The target is a diadenosine tetraphosphate (Ap4A) hydrolase of the HIT family, from Archaea.

Target sequence: MSDSNECVFCEIIDGIRDATVLVETNECICVLDKYPVNKEHALALPKAHVQHLNEFDTLSFYPFLERAITRVRQQYQPDGLNVGINDGSVAGQTIPHLHWHIIPRYNGDTKDPTGGVRGVIPSERTY

Starting nanobody, numbered sequentially along the chain: EVQLVESGGGVVQPGRSLRLSCAASGYTFSNHAMHWVRQAPGKGLEWIGNIGSLGSTKYNPSLKSLVTISRDDSTNTLYLQMNSLRAEDTAIYYCARAKVGSRVIAYWGKGTLVTVSS

Predicted starting complex, target first:
Amino acid sequence: MSDSNECVFCEIIDGIRDATVLVETNECICVLDKYPVNKEHALALPKAHVQHLNEFDTLSFYPFLERAITRVRQQYQPDGLNVGINDGSVAGQTIPHLHWHIIPRYNGDTKDPTGGVRGVIPSERTY
Amino acid sequence: EVQLVESGGGVVQPGRSLRLSCAASGYTFSNHAMHWVRQAPGKGLEWIGNIGSLGSTKYNPSLKSLVTISRDDSTNTLYLQMNSLRAEDTAIYYCARAKVGSRVIAYWGKGTLVTVSS
């Protein structure tokens, strides 16, 4: 069995991989990213191992996402946020377990933040 | 809250088999790994093994040939099958669950006593 195919989120949920858990419910968790884009980058995800948005009841998840965002705002007091998801490998999903990125932003953390999530296609970040 | 209740313990003769059960409630059982741990009289805790949320099992190497862990997610039940029981298998048997994001077992049942006696 190759370790490259194991799900790190399922390992966290199973208690065989350590993580800082910010919020937990019966069905969902929010953890700090071990490799953050920016200070206090968090990941909100269902406990169930599903990969894509169309395999999942996203409507039932949004109340949890709001709780996770609220916890990040209250605990870390960022100046802004980027919130997003990579659905599928073409969009950059590297762990095939559905997860939302909650990325705290701070004044001055980049030269020019204009465009925000448009930057997934770098040449189209600004218009 | 997490509740774990073991059953199936009792007095059994050496060489016999015994199956223990653990009824779980208060959480989504199918999302979590489950463990069996035992404590012989006057001894420390001995980890028996676990079964992951996706069904993979791992065992204490000293017990691997004697035990089988299984789960039924439709009934929220964890099982321990023990074969060829010996007097040294006399212990309180616990089912347990780790805390999410930690290797520390934080949720324990009350245990069920197995006495192997001729």

All structures and changes in binding described here are computed predictions, not laboratory measurements.

## Variant 1

Q: Binder Val100 nestles against target Ile12, Ile13, Glu24 and Ile29, while Tyr27 grazes target Asn26 and Ala98 grazes target Asp14 and Gly15. If we swap in Tyr27→Gln, Ala98→Ser and Val100→Leu, does the binder hold on any differently?

A: Yes, it is predicted to lose much of its hold, so the starting design remains the current lead. No reliable pose emerges. Leucine may be too long for the site that valine fills, though any of the three replacements could be responsible.

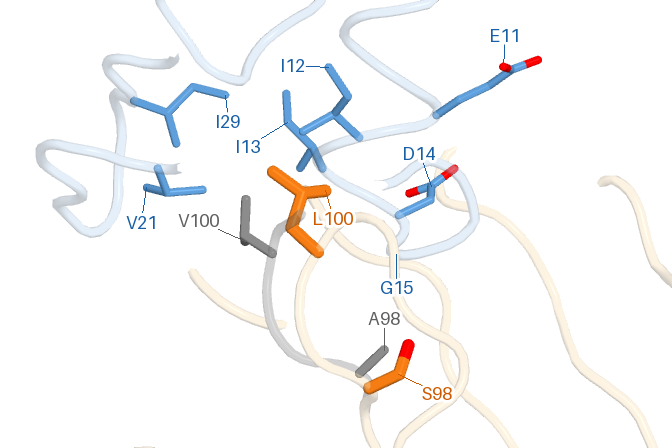
Val100→Leu and Ala98→Ser overlaid on the earlier pose, with old side chains in gray, new ones in orange, and target residues including Ile12, Ile13 and Asp14 in blue. Dashes in these pictures mark polar contacts in a single prediction; some don't hold up in repeat predictions, and the text doesn't count them.

## Variant 2

Q: Binder Leu54, in CDR2, has no lasting contact with the target. Give me a call on Leu54→Asn: keep, cut, or indifferent?

A: Keep; predicted binding improves, and this becomes the current lead. Asn54 hydrogen-bonds to target Asn5. An amide probably suits this polar target loop better than a hydrocarbon side chain, which cannot form such bonds.

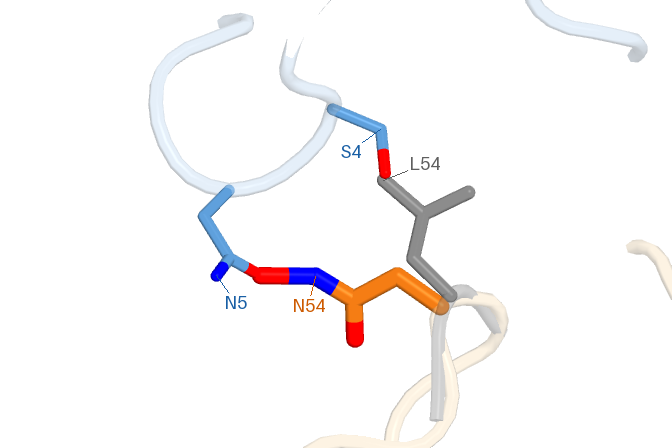
Leu54→Asn beside target Ser4 and Asn5.

## Variant 3

Q: Binder Ala33 rests against target Asp14 and bonds to it through its backbone, Val100 sits among the target's isoleucines, and Arg103 lies against target Ile16, hydrogen-bonding to its backbone. What do Ala33→Phe, Val100→Tyr and Arg103→Asp do to binding?

A: They greatly weaken predicted binding and are dropped. The binder cannot be placed with confidence. The aromatic rings may crowd the interface, and Asp103 may be repelled by nearby target Asp18.

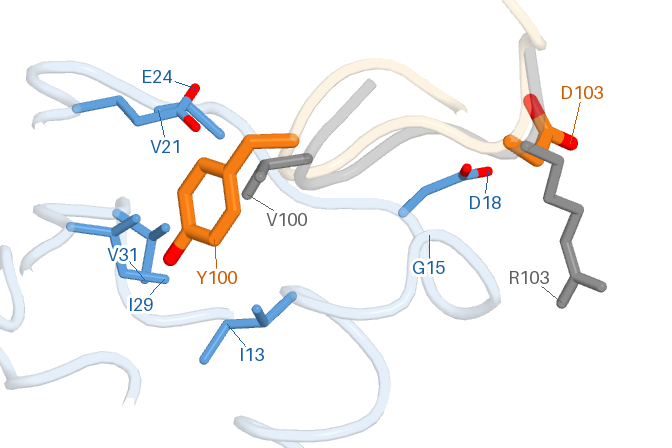
Val100→Tyr and Arg103→Asp overlaid on the earlier pose, near target Ile13, Asp18, Glu24 and Ile29.

## Variant 4

Q: Binder Ala33 contacts target Asp14, while Ser56 and Arg97 only brush target Asn5 and Glu24, respectively. Hypothetically, would Ala33→Leu, Ser56→Gly and Arg97→His make this binder worse or better?

A: Far worse, by prediction, so the current lead stands. With no dependable pose, contacts cannot explain the loss. One possibility is that the positive charge of Arg97 complements target Glu24 in a way that mostly neutral histidine cannot.

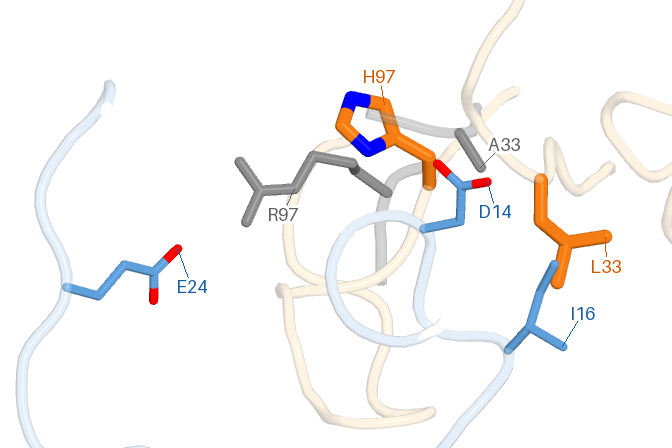
Ala33→Leu and Arg97→His with target Asp14, Ile16 and Glu24.

## Variant 5

Q: Binder His32, in CDR1, leans on target Lys47 and hydrogen-bonds to it and to the backbone of target Ile13. Binder Ala98 skims target Asp14 and Gly15. Were the binder to carry His32→Tyr and Ala98→His, how would it fare relative to the current lead?

A: It is expected to fare far worse, and neither replacement is kept. Its position on the target becomes uncertain. Both side chains grow, so crowding near target Ile13 and Asp14 is a plausible cause.

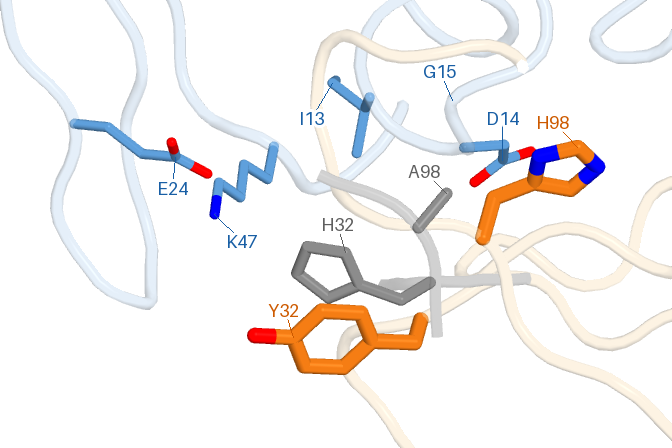
His32→Tyr and Ala98→His with target Ile13, Asp14, Gly15 and Lys47.

## Variant 6

Q: Binder Ala33 sits against target Asp14, which Gly52 of CDR2 also touches lightly. Do Ala33→Asn and Gly52→Tyr improve binding?

A: No, they make predicted binding much worse and are set aside. No trustworthy pose results. Glycine has no side chain, so a tyrosine ring may keep CDR2 from approaching target Asp14, although Asn33 could contribute too.

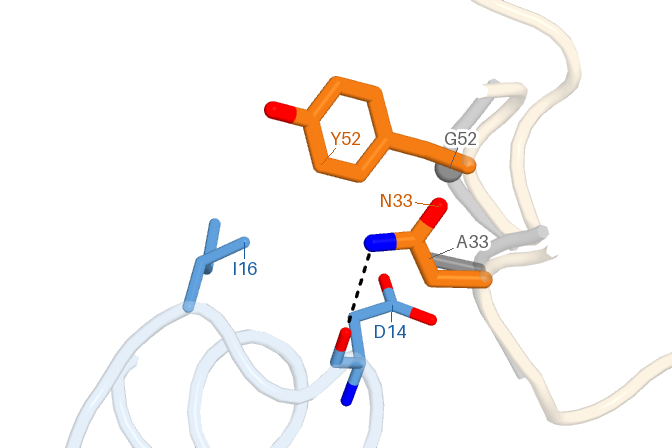
Ala33→Asn and Gly52→Tyr with target Asp14 and Ile16.

## Variant 7

Q: Binder Ser56, in CDR2, makes only glancing contact with target Asn5. If we swap in Ser56→Lys, does the binder hold on any differently?

A: Not really; predicted binding is about the same, and serine stays. Lys56 finds no steady partner on the target. It probably points into solvent, where a long, charged side chain costs little and adds little.

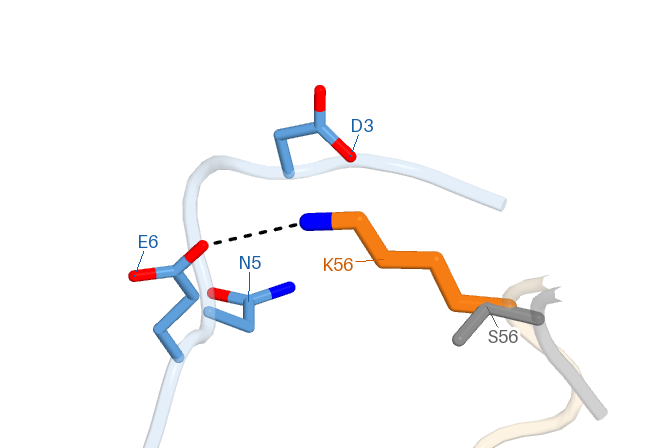
Ser56→Lys near target Asp3, Asn5 and Glu6.

## Variant 8

Q: Binder His32 hydrogen-bonds to target Ile13 and Lys47. Binder Ser53 bonds through both backbone and side chain to target Asp14, which Ala98 grazes. What is your call on His32→Glu, Ser53→His and Ala98→His: keep, cut, or indifferent?

A: Cut; computed binding worsens sharply, and the pose is unresolved. Glutamate might pair with target Lys47, but it also brings negative charge toward target Glu24. The new histidines may be too bulky to fit around target Asp14.

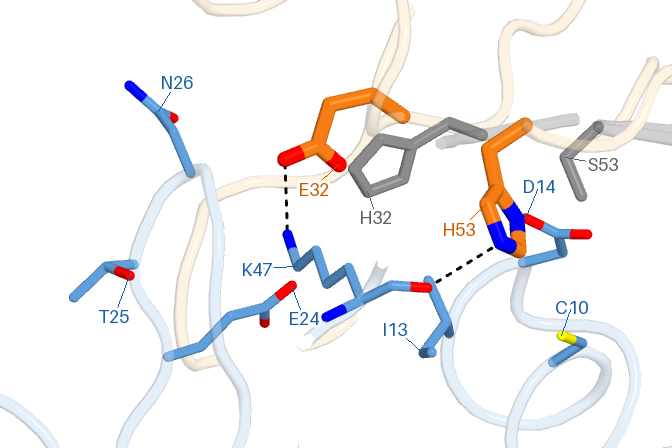
Ser53→His and His32→Glu with target Ile13, Asp14, Glu24 and Lys47.

## Variant 9

Q: In the binder's CDR3, Ala98 brushes target Asp14 and Gly15, Val100 meets the target's isoleucine cluster, and Arg103 holds target Ile16. What do Ala98→Asp, Val100→Trp and Arg103→Asp do to binding?

A: They severely weaken modelled binding, leaving no credible pose, and the current lead is unchanged. Tryptophan may overfill the valine's site, while the new carboxylates may be repelled by target Asp14 and Asp18.

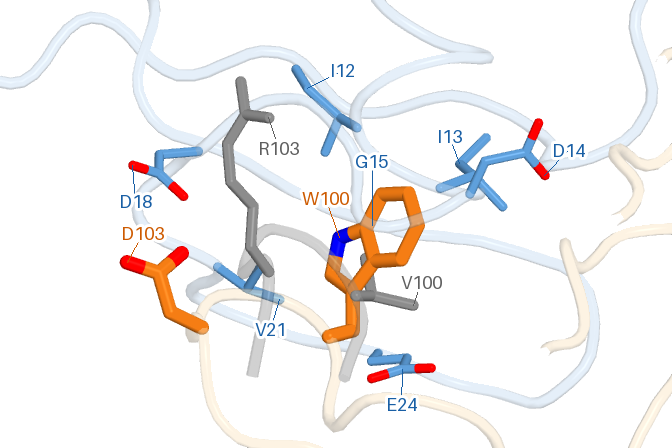
Val100→Trp and Arg103→Asp overlaid on the earlier pose, near target Ile12, Ile13, Asp14 and Asp18.

## Variant 10

Q: Binder Gly101, in CDR3, forms backbone-to-backbone hydrogen bonds with target Ile12 and Ala19. Hypothetically, would Gly101→Asp make this binder worse or better?

A: Much worse in the prediction, so glycine stays. No settled pose is found, and here a single replacement is responsible. Such close backbone pairing probably leaves no room for a side chain, especially an acidic one near target Asp18.

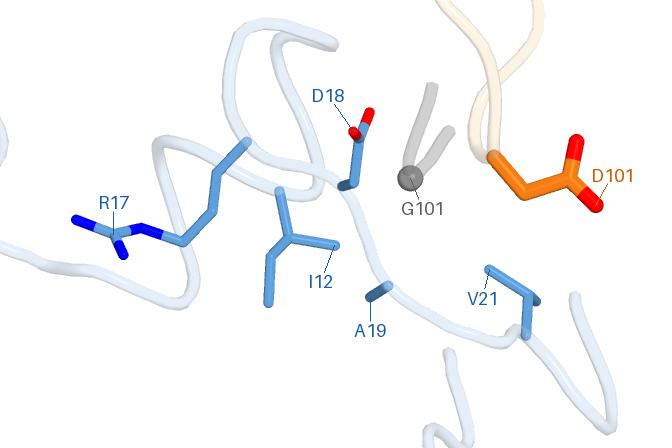
Gly101→Asp overlaid on the earlier pose, near target Ile12, Asp18 and Ala19.

## Variant 11

Q: Binder Asn31 lies against target Lys47, and Ser56 just reaches target Asn5. Were the binder to carry Asn31→Glu and Ser56→Asn, how would it fare relative to the current lead?

A: It is predicted to fare far worse, with no reliable placement, and is discarded. Position 56 tolerates lysine, so suspicion falls on Glu31. Repulsion from target Glu27 may outweigh any attraction to target Lys47.

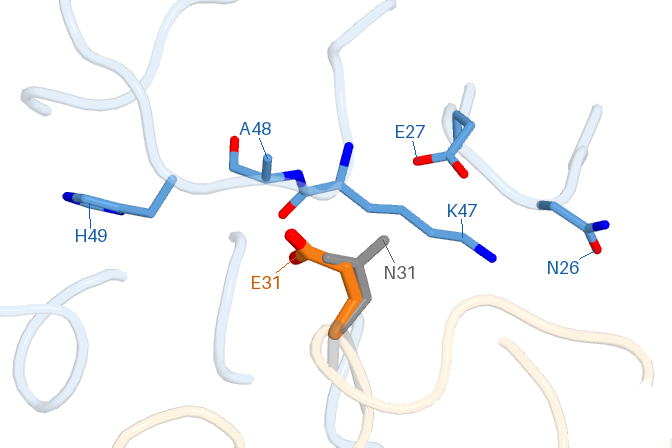
Asn31→Glu overlaid on the earlier pose, near target Asn26, Glu27 and Lys47.

## Variant 12

Q: Binder Ala33 and Ser53 hydrogen-bond to target Asp14, and Arg103 to the backbone of target Ile16. Do Ala33→Lys, Ser53→Val and Arg103→Lys improve binding?

A: Yes, predicted binding improves, and this variant becomes the current lead. Lys33 forms a salt bridge with target Asp14, while Val53 only grazes target Ser4. Lys103 lies along target Ile16 and Asp18, bonding to the latter through its own backbone.

Elsewhere, binder Asn31 gains hydrogen bonds to target Asn26 and Glu27, while His32 loses its bond to target Ile13 and Asn54 its bond to target Asn5. The lysines plausibly suit this acidic surface, but no single replacement can be credited.

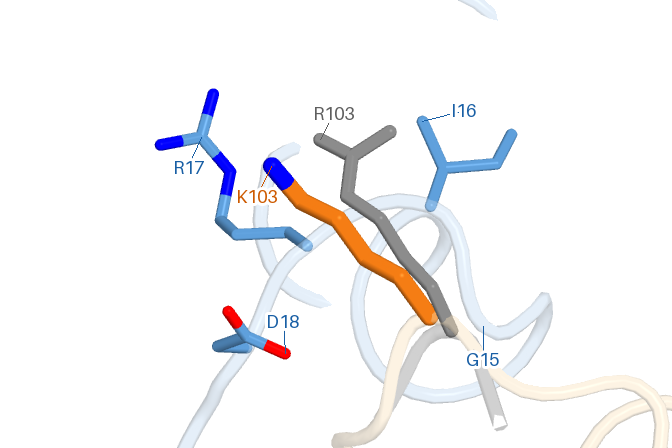
Arg103→Lys with target Gly15, Ile16, Arg17 and Asp18.

## Variant 13

Q: Binder Asn31 bonds to target Asn26 and Glu27 and touches target Lys47, while Lys33 pairs with target Asp14. If we swap in Asn31→Tyr and Lys33→Ala, does the binder hold on any differently?

A: Yes, it is predicted to hold on better and becomes the current lead. Tyr31 lies across target Asn26 and Glu27, hydrogen-bonds to Glu27, and bonds through its backbone to target Lys47. Ala33 still touches target Asp14, without the salt bridge.

The pose shifts, so that binder Asn50 engages target Asp14 and Ile16, and Val53 meets target Ile13. Binder Thr28 leaves target Glu27, and His32 loses its bond to target Lys47. The broad ring and smaller residue 33 may together let CDR2 settle closer.

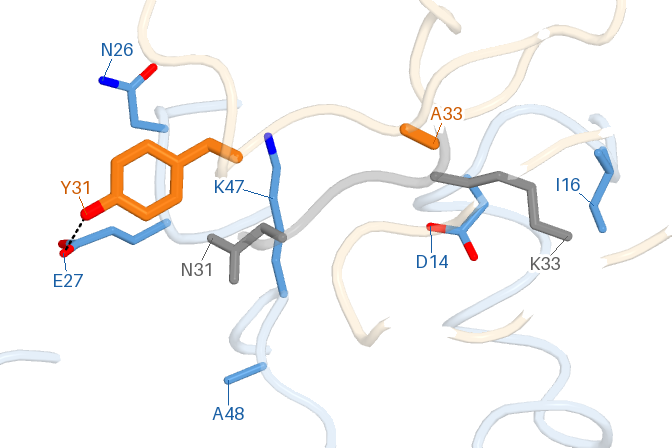
Asn31→Tyr and Lys33→Ala with target Asp14, Asn26, Glu27 and Lys47.

## Variant 14

Q: Binder Asn54 now bonds to the backbone of target Lys47 and His49, Tyr31 covers target Asn26 and Glu27, and Gly101 pairs with target Ile12 and Ala19. Give me a call on Tyr31→Ile, Asn54→Trp and Gly101→Arg: keep, cut, or indifferent?

A: Cut; predicted binding falls steeply, and no convincing pose remains. Since aspartate alone is harmful at 101, arginine may likewise obstruct the backbone pairing. Losing the tyrosine ring and the asparagine amide could add to the damage.

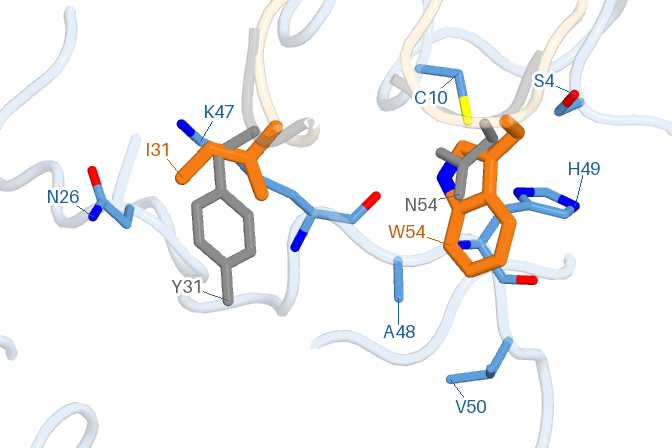
Asn54→Trp and Tyr31→Ile overlaid on the earlier pose, near target Asn26, Lys47, Ala48 and His49.

## Variant 15

Q: Binder Gly52 skims target Asp14, and Asn54 engages the target loop from Lys47 to His49. What do Gly52→Ser and Asn54→Pro do to binding?

A: They greatly weaken computed binding and are not carried forward. In a shifted pose, Ser52 still only skims target Asp14, and Pro54 rests against target Asn5. Binder Tyr31 trades contact with target Asn26 for Ala48, and binder Asn50 loses its bond to target Asp14. Proline cannot donate hydrogen bonds as asparagine does, which may explain part of the loss.

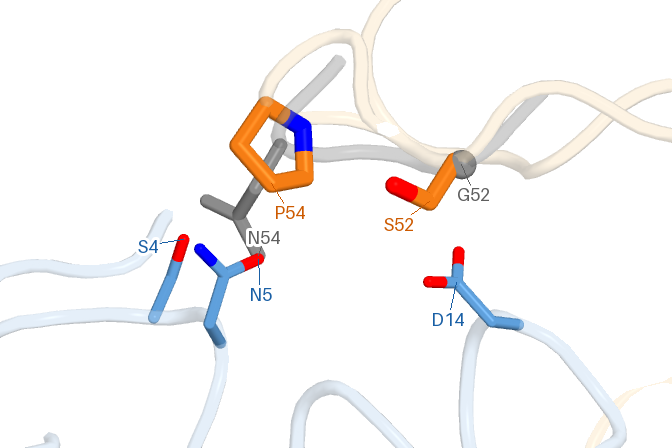
Asn54→Pro and Gly52→Ser near target Ser4, Asn5 and Asp14, with the old binder overlaid on the new pose.

## Variant 16

Q: Binder Val53 contacts target Ile13 and Asp14, Asn54 holds the target's Lys47 loop, and Lys103 lies along target Ile16 and Asp18. Hypothetically, would Val53→Ser, Asn54→Arg and Lys103→Asn make this binder worse or better?

A: Worse, by prediction, so the current lead stands. The pose moves, with Ser53 hydrogen-bonding to target Asp14, Arg54 to target Ser4 and Asn5, and Asn103 pairing backbones with target Gly15. These bonds apparently do not make up for the lost nonpolar contacts and the lost hold on the Lys47 loop.

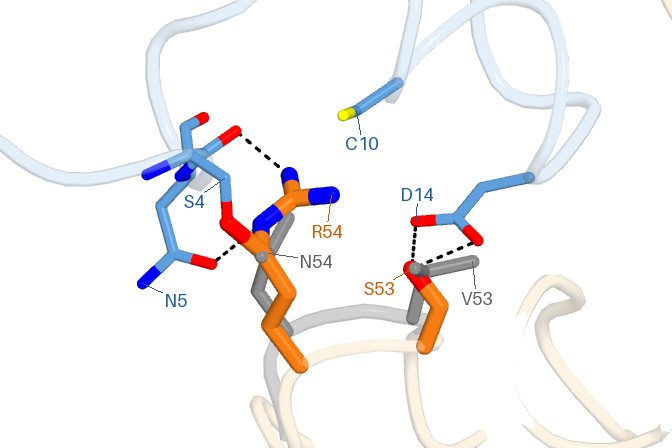
Asn54→Arg and Val53→Ser near target Ser4, Asn5, Cys10 and Asp14, with the old binder overlaid on the new pose.

## Variant 17

Q: Binder Tyr31 covers target Asn26 and bonds to target Glu27 and Lys47, while Gly52 brushes target Asp14. Were the binder to carry Tyr31→Phe and Gly52→Phe, how would it fare relative to the current lead?

A: It is expected to fare far worse and is not kept. Phe31 touches target Glu27, Lys47 and Ala48 without hydrogen bonding, and Phe52 leans on target Ile16. As the pose shifts, binder Asn50 loses target Asp14 and Ile16, and Val53 loses target Ile13. The missing hydroxyl at 31 and the added bulk at 52 may both matter.

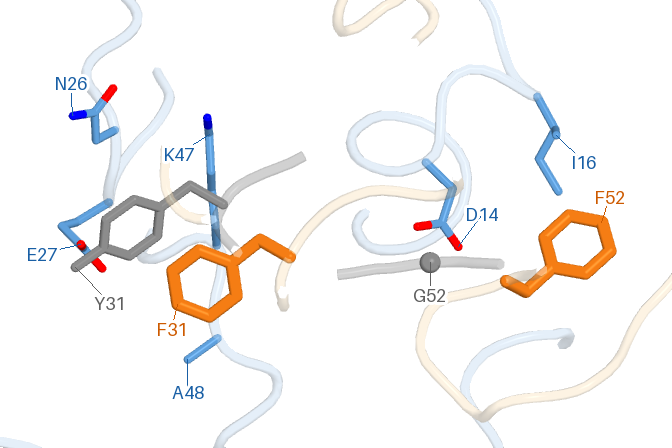
Tyr31→Phe and Gly52→Phe with target Asp14, Ile16, Glu27 and Lys47.

## What this target wants

The best design overall is variant 13, predicted to bind far better than the start, with a confidently modelled interface. It carries Asn31→Tyr, Ser53→Val, Leu54→Asn and Arg103→Lys.

Final sequence: EVQLVESGGGVVQPGRSLRLSCAASGYTFSYHAMHWVRQAPGKGLEWIGNIGVNGSTKYNPSLKSLVTISRDDSTNTLYLQMNSLRAEDTAIYYCARAKVGSKVIAYWGKGTLVTVSS

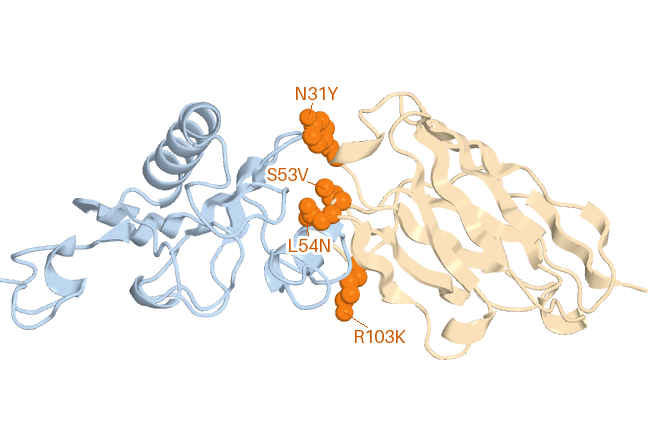
The final complex, with the target in pale blue, the binder in pale orange, and side chains that differ from the start as orange spheres.

In CDR3, the predictions favor a compact, hydrophobic Val100 against target Ile12, Ile13 and Ile29, Gly101 for close backbone pairing, and a long, positive Lys103 beside target Ile16 and Asp18. In CDR1, they favor a ring that can hydrogen-bond, Tyr31, at target Glu27, together with Ala33 at target Asp14, although position 33 can also accommodate lysine.

In CDR2, they favor a small Gly52, a nonpolar Val53 against target Ile13, and amides at 50 and 54 that bond to the target's backbone. Binder Ser56 and Lys58 complete the interface at target Asn5, with Lys58 also forming a salt bridge to target Glu11.

The predictions disfavor new acidic side chains facing this carboxylate-rich surface, and extra bulk at binder positions 52, 98, 100 and 101. Among the harmful replacements, only Gly101→Asp is tested alone, so the other warnings are inferences from combined changes.